The target was 3-hydroxyisobutyrate dehydrogenase from Zizania palustris.

Target sequence: MMLDAPMSGGVPAAEAGKLTFMVAKICNNMAMAISMLGVSEAFTLGQHLGIKHSVLTDIFNCSSARCWSSNTYNPVPGVMLGVPSSRNYDGGFTSKLMAKDLGLAMASASGVGFKCLIGSQALEIYRKLCDDGCELKDYSCAFRHYYASKDEK

Starting minibinder: VTEEELDEAFLPALNLAARMTREYAAERGRSEVTDEEYEEVMAEWDKTPEAKAFSRAFDEVERRNQ

Folding the sequences together gives this model.
Amino acid sequence: MMLDAPMSGGVPAAEAGKLTFMVAKICNNMAMAISMLGVSEAFTLGQHLGIKHSVLTDIFNCSSARCWSSNTYNPVPGVMLGVPSSRNYDGGFTSKLMAKDLGLAMASASGVGFKCLIGSQALEIYRKLCDDGCELKDYSCAFRHYYASKDEK
Amino acid sequence: VTEEELDEAFLPALNLAARMTREYAAERGRSEVTDEEYEEVMAEWDKTPEAKAFSRAFDEVERRNQ
């Protein structure tokens, strides 16, 4: 097995590896929050232009728009089985936890002088989602709260 | 409570690591460190009170989530 090569450059110290894990988590969750909002908004645009969410999901998953938010964790109720959006957004990664991780991401960015254009907007969106009573729902519930029509709710 | 303590310990530890890395590179007229230089910086970072406080908080939260 080719894993017999040692990890050249040294294994990070235990504390450095923990720091890397935390940075990776907040970066990943920021990317996923932004992706979920982007997919939700694009699906809503498509619906207003005459394409059903299920059809647009199939199109995304055969195109350059394919991502985890469309092909594995779809936010639209009833489009994908086995995900929180098809069980009332129960059980998953809560909007409260997403808002916390976005807050850490923004504080971390501020500490190094980096301005997150989209990440700052995502933080405000998820904070409002929490304030509006959805803090314990899966973070994909942003679709239902912000984008679903009144008839879809 | 311990999740909040981890958040409080994380940011100072991160900011210190980032500052030490930037200063190491800047002393050498560069904006970035090599992988080997990063390991050197992080070995010194590891000794700081900030890194140790972060490590303890990380371990406590990880243990409670087991």
């Amino acid at each position: 097995m080719m894993l017999d090569a040692p990890m050249s450059g040294g294994v990070p110290a235990a504390e450095a590896g923990k720091l890397t894990f935390m940075v990776a988590k907040i970066c990943n969750n920021m990317a996923m929050a932004i992706s979920m909002l982007g997919v939700s908004e694009a699906f809503t645009l498509g619906q207003h232009l005459g394409i059903k969410h299920s059809v647009l999901t199939d199109i995304f998953n055969c195109s350059s728009a394919r991502c985890w938010s469309s092909n594995t964790y779809n936010p639209v109720p009833g489009v994908m089985l086995g995900v929180p959006s098809s069980r009332n957004y129960d059980g998953g990664f809560t909007s409260k936890l997403m808002a916390k991780d976005l807050g850490l991401a923004m504080a971390s960015a501020s500490g190094v002088g980096f301005k997150c254009l989209i990440g700052s907007q995502a933080l405000e969106i998820y904070r409002k989602l929490c304030d509006d009573g959805c803090e314990l729902k899966d973070y994909s519930c942003a679709f239902r709260h912000y984008y679903a029509s009144k008839d879809e709710k | 409570v311990t999740e909040e303590e981890l958040d409080e310990a994380f940011l100072p530890a991160l900011n210190l690591a980032a500052r030490m890395t930037r200063e190491y590179a800047a002393e050498r007229g560069r904006s970035e460190v090599t992988d080997e230089e990063y390991e050197e910086v992080m070995a010194e970072w590891d000794k700081t009170p900030e890194a140790k406080a972060f490590s303890r908080a990380f371990d406590e939260v990880e243990r409670r989530n087991q």

All structures and binding outcomes here were computed predictions, with no affinity measurements behind them.

The first variant changed the starting binder by E39L and F54L. E39, in helix 2, had no lasting contact, while F54, in helix 3, lay against target K18, L19 and M22. The predicted effect was negative. L39 stayed free and L54 reached only target L19, suggesting that leucine covered too little of the patch.

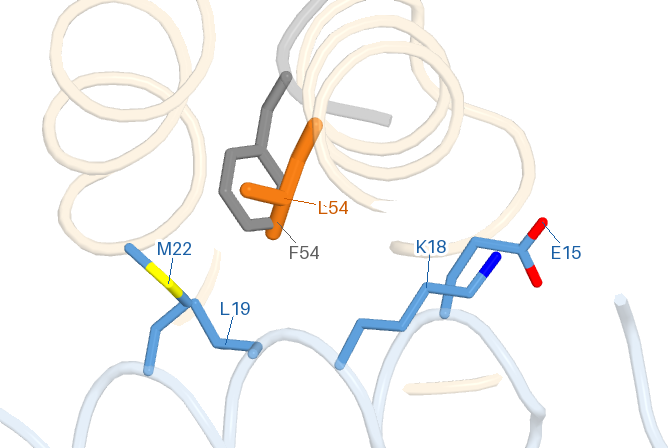
F54L near target K18, L19 and M22, with the old side chain gray, the new one orange and target residues blue. Dashes in these pictures mark polar contacts in a single prediction; only those that persist from model to model count as bonds in the text.

A18L and S55Y came next. Binder A18, in helix 1, grazed target V112, and S55 hydrogen-bonded to target K18. The pair was predicted to be damaging. L18 engaged no better, Y55 exchanged the hydrogen bond for contact with target E15, and binder L14 left target S108. The lost bond may have mattered.

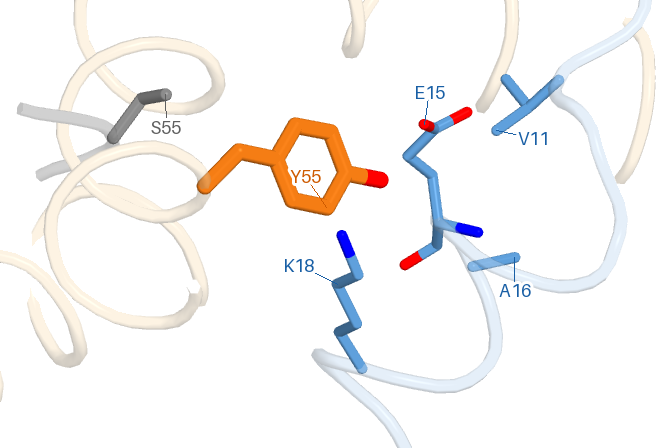
S55Y beside target E15 and K18.

L11A shortened a helix 1 residue that rested on target A107 and S108, and Y38T replaced one with no stable contact. The predicted effect was strongly negative. Neither new residue held onto the target. Lost nonpolar packing at position 11 was a likely cause, though removing the tyrosine could also have disturbed the binder's fold.

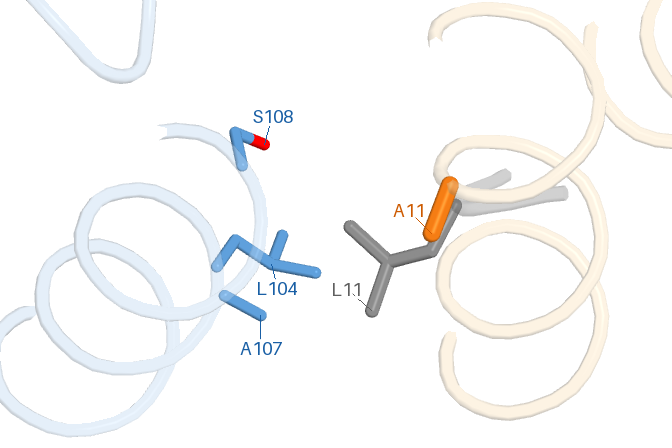
L11A facing target L104, A107 and S108.

D46F and D59W replaced two binder aspartates. D46 sat against the like-charged target E15, whereas D59 formed a salt bridge with target K18. The variant was predicted to be highly damaging. F46 met target V11 and E15, but W59 found no partner. Any relief of repulsion was apparently outweighed by the broken bridge or the added bulk.

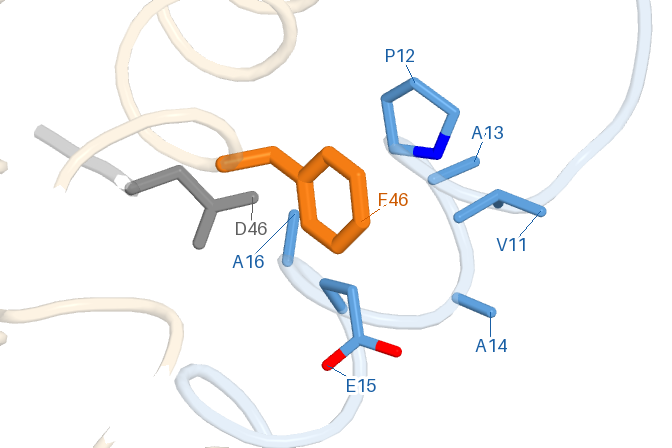
D46F near target V11, P12 and E15.

D46S altered the same aspartate beside target E15, together with F58Y, whose original ring lay on target K18, F21 and M22. The predicted effect was positive, and this became the working design. S46 touched target P12, and Y58 kept the same partners. Removing an acid from beside another acid was a plausible reason, although neither change was tested alone.

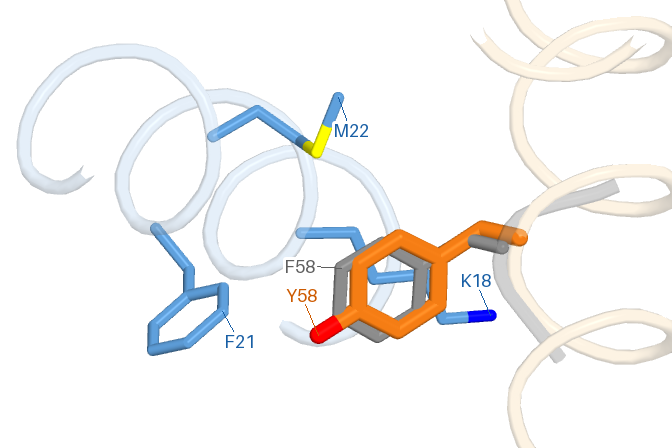
F58Y against target K18, F21 and M22.

In helix 1, E3Q replaced a salt-bridge partner of target K100, and L11S replaced the leucine on target A107 and S108. Together they were predicted to be damaging. Q3 only brushed target K100, and S11 scarcely reached target L104 and A107. Both the lost charge pair and the thinner packing could have contributed.

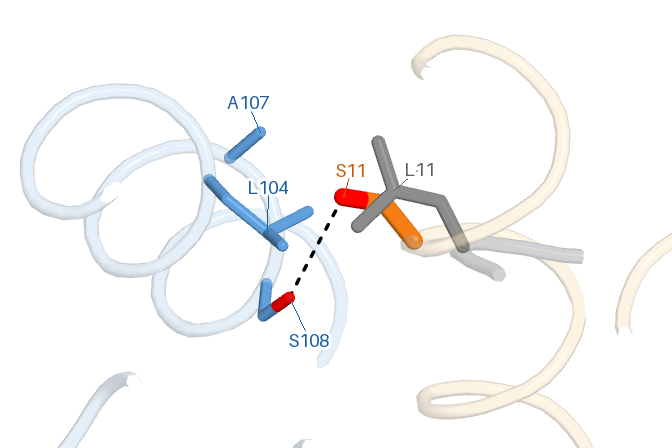
L11S facing target L104, A107 and S108.

F54E and Y58M removed two helix 3 rings that between them covered target K18, L19, F21 and M22. A large negative effect was predicted. M58 retained its predecessor's partners, but E54 made only glancing contacts. A carboxylate probably suited this largely nonpolar patch poorly, especially with target E15 nearby.

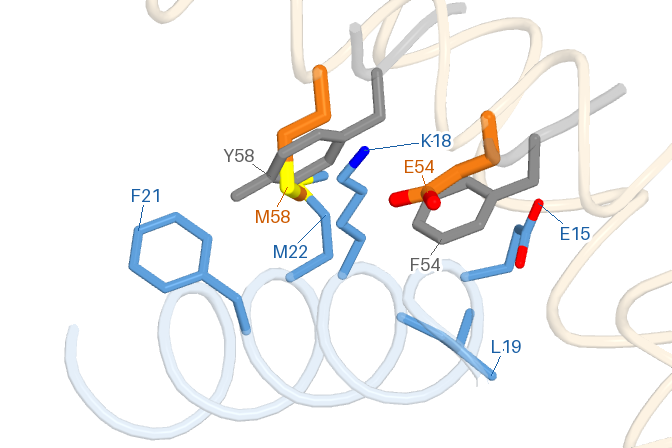
Y58M and F54E around target E15, K18, L19, F21 and M22.

N15R and R28H both fell in helix 1, where N15 skimmed target G111 and R28 had no regular partner. Predicted to be advantageous, they were carried into the working design. R15 settled against target G111, perhaps because its longer chain could cover the exposed backbone, while H28 stayed free. Binder F10, E39 and S46 also gained contact with target L104, P12 and E15, respectively.

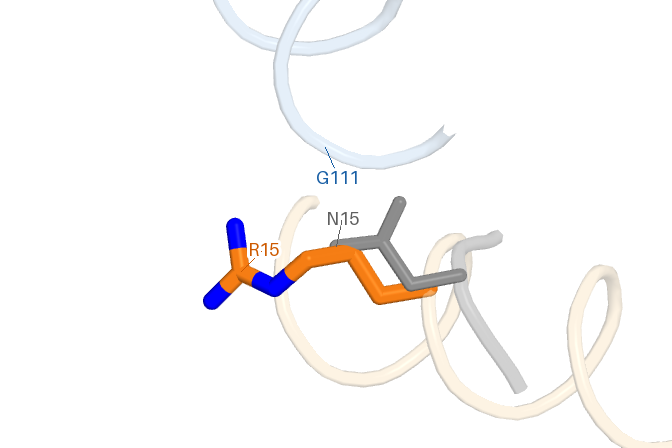
N15R beside target G111.

R15N reversed the change at target G111, and Y58D replaced the ring on target K18, F21 and M22. The predicted effect was negative. N15 made only faint contact, D58 kept just target K18, and binder F10 and L11 lost target L104. An aspartate was presumably too short and polar to cover the phenylalanine and methionine, though the reversal may have shared the blame.

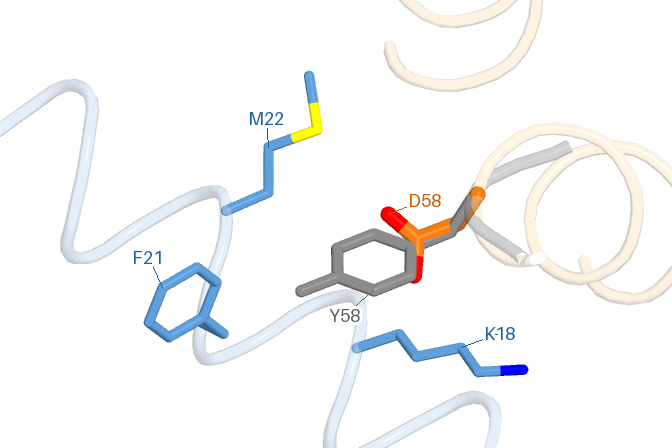
Y58D near target K18, F21 and M22.

A17S changed a binder residue at the fringe of target L19, and M42L one resting on target A16. They were predicted to be tolerated, and the working design stayed as it was. Both kept their contacts, though binder E39 lost target P12. Leucine seemed an adequate nonpolar substitute for methionine here.

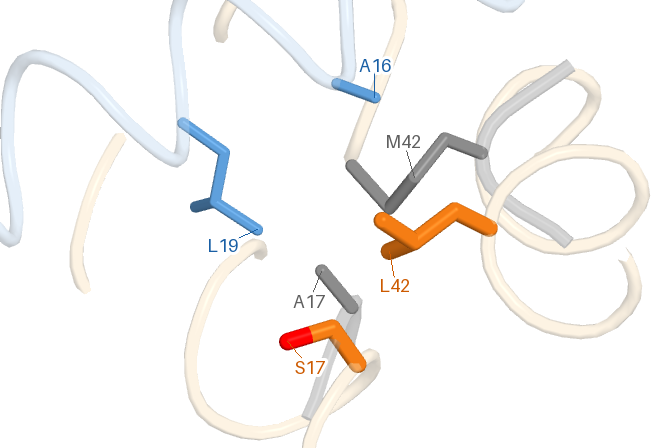
M42L and A17S near target A16 and L19.

A18V enlarged the binder alanine that grazed target V112, and E39D shortened the glutamate lying on target P12. The prediction was for a positive effect, so both entered the working design. V18 fitted against target V112, D39 hydrogen-bonded to S8 in a target loop, and binder R22 gained a hydrogen bond to the backbone of target V112. Closer fit at either site could have explained the gain.

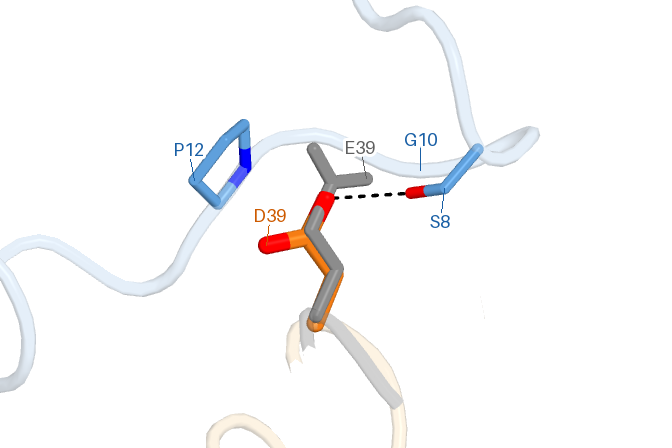
E39D by target S8, G10 and P12.

D39I then replaced that partner of target S8, while Y58F removed the hydroxyl from the ring on target K18, F21 and M22. The predicted effect was neutral, and neither was retained. I39 lay against target V11 and P12, and F58 kept the same neighbors. Nonpolar contact apparently could stand in for the hydrogen bond, and the hydroxyl seemed dispensable.

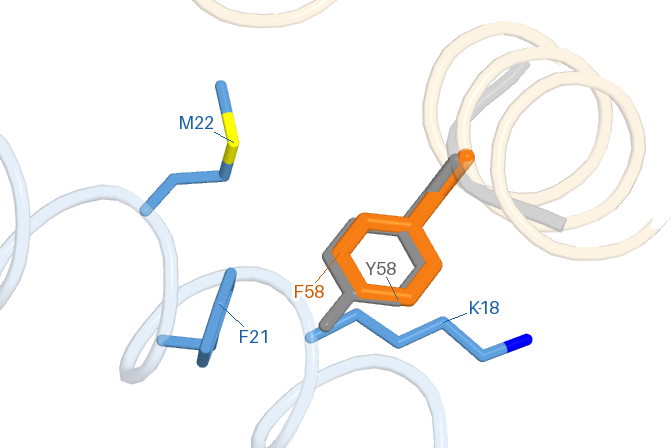
Y58F against target K18, F21 and M22.

A9L in helix 1 and E40A in helix 2 changed residues with no persistent target contact. The variant was predicted to be tolerated but was not adopted. Both replacements also stayed clear of the target, which probably explained the indifference.

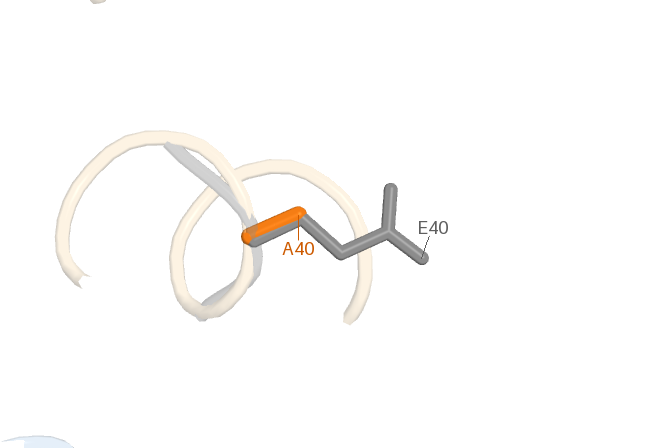
E40A, with no target residue close enough to be drawn.

D7A and L14M followed. Binder D7 bridged to target K100 and leaned on L104, while binder L14 met target L19 and S108. Their predicted effect was negative. A7 kept target L104 without the salt bridge, and M14 exchanged target L19 for V112. Either loss might have been responsible.

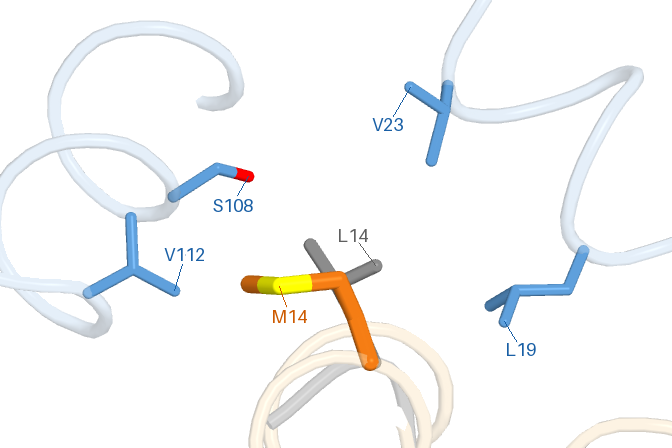
L14M among target L19, V23, S108 and V112.

R15P replaced the arginine on target G111, and W45L the helix 2 tryptophan spanning target E15 and L19. This was predicted to be severely damaging. P15 still met target G111, but L45 hardly reached target L19, and binder F10, L11 and L14 each lost a partner. Proline probably strained helix 1, while leucine lacked the ring's broad surface.

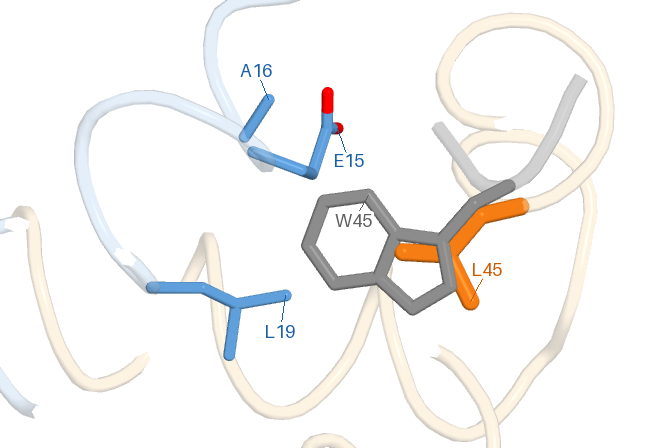
W45L near target E15, A16 and L19.

W45L, at the ring over target E15 and L19, was next paired with D7L, at the aspartate contacting target K100 and L104. The predicted effect was strongly negative. L7 kept only target L104, L45 was nearly detached, and binder L14 again lost target L19. Two large setbacks sharing W45L pointed to the tryptophan's importance without isolating it.

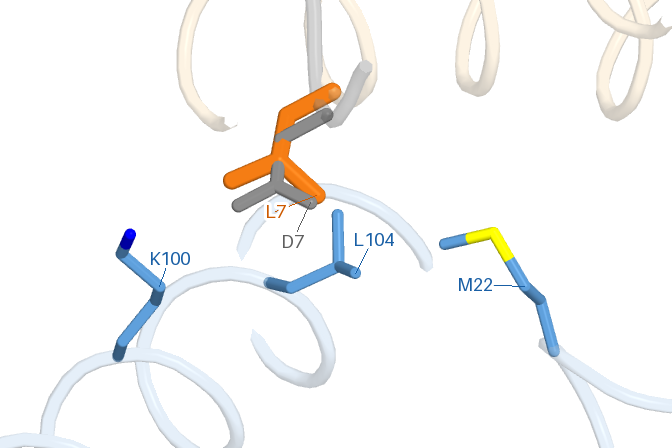
D7L near target K100 and L104.

D7V also replaced the partner of target K100 and L104, and R22Y replaced the arginine bonded to the backbone of target V112. The combination was predicted to be damaging. V7 preserved only the contact with target L104, and Y22 had no stable partner. Nonpolar packing seemingly could not make up for two lost polar links.

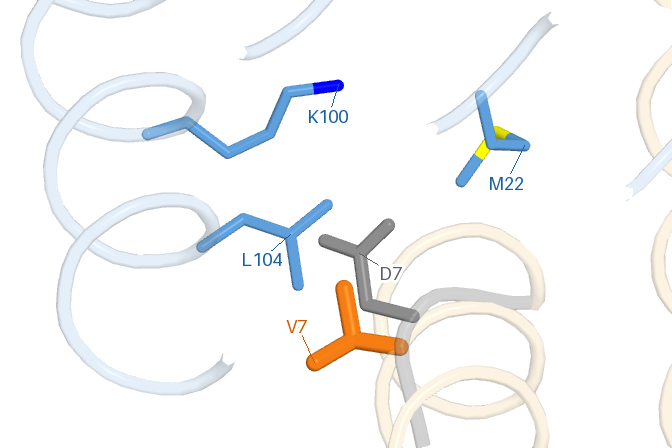
D7V near target K100 and L104.

L6Q changed a helix 1 leucine on target M22, and F54V the ring on target K18, L19 and M22. The predicted effect was negative and large. Q6 only brushed target M22 and K100, and V54 kept just target M22. A new salt bridge from binder K52 to target E15 evidently did not offset the reduced nonpolar cover.

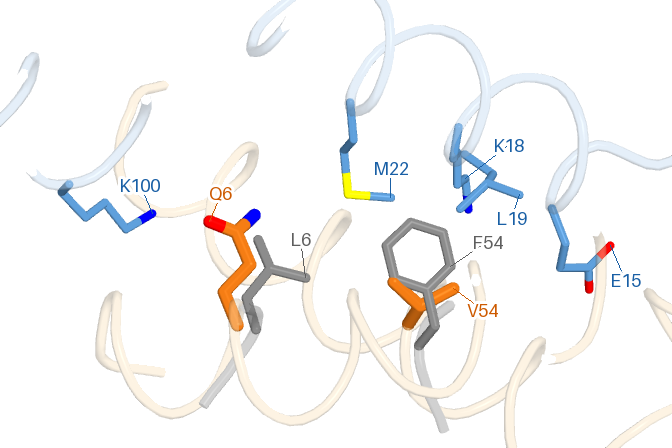
F54V and L6Q around target K18, L19, M22 and K100.

A43R replaced a helix 2 alanine at the edge of target A13, alongside F54M at the ring on target K18, L19 and M22. They were predicted to be tolerated and were not kept. R43 skimmed target G10 and V11, M54 held target K18 and L19, and binder W45 gained target A16. Methionine's length may have preserved packing that leucine and valine could not.

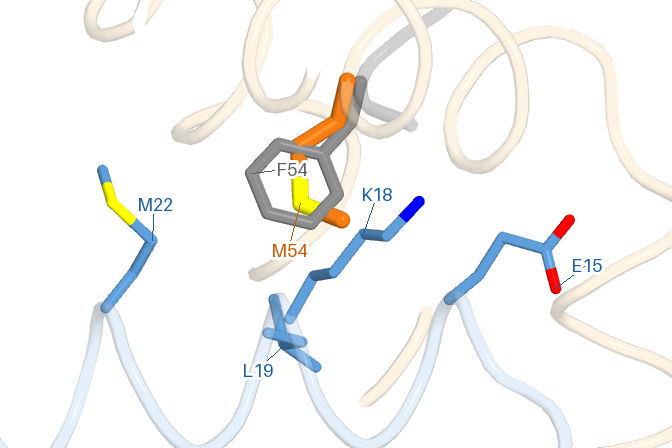
F54M near target K18, L19 and M22.

The best design carried N15R, A18V, R28H, E39D, D46S and F58Y. It was predicted to bind far better than the starting design, with a confidently modelled interface.

Final sequence: VTEEELDEAFLPALRLAVRMTREYAAEHGRSEVTDEEYDEVMAEWSKTPEAKAFSRAYDEVERRNQ

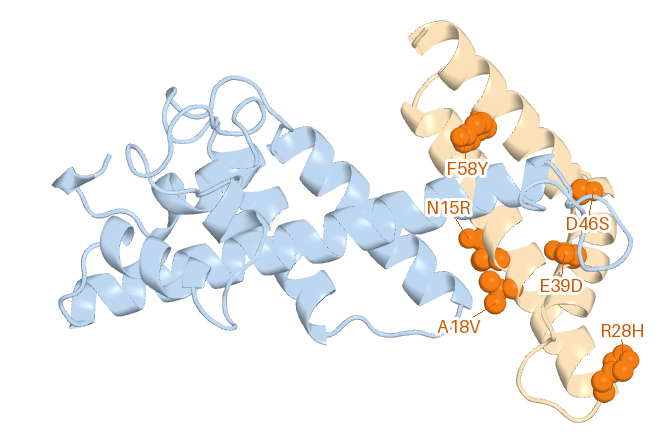
The final complex, with the target pale blue, the binder pale orange and side chains that differ from the start as orange spheres.

The predictions favored broad nonpolar cover of target L19, F21, M22, V23 and I26, supplied by binder L6, F10, L14, W45, F54 and Y58. Position 45 appeared to need tryptophan's bulk, position 54 phenylalanine or methionine, and position 58 either tyrosine or phenylalanine. Along the target helix from L104 to V112, they favored binder L11, R15 and V18.

Around this core, the favored designs paired binder D7 with target K100, S55 and D59 with target K18, and R22 with the backbone of target V112. A small neutral residue at binder position 46 seemed to suit target E15, while position 39 accepted aspartate or isoleucine. Because changes came in pairs, these individual preferences remained inferences. The predictions argued against shrinking the nonpolar anchors or making them acidic, breaking the salt bridges to the target lysines, and placing proline within helix 1.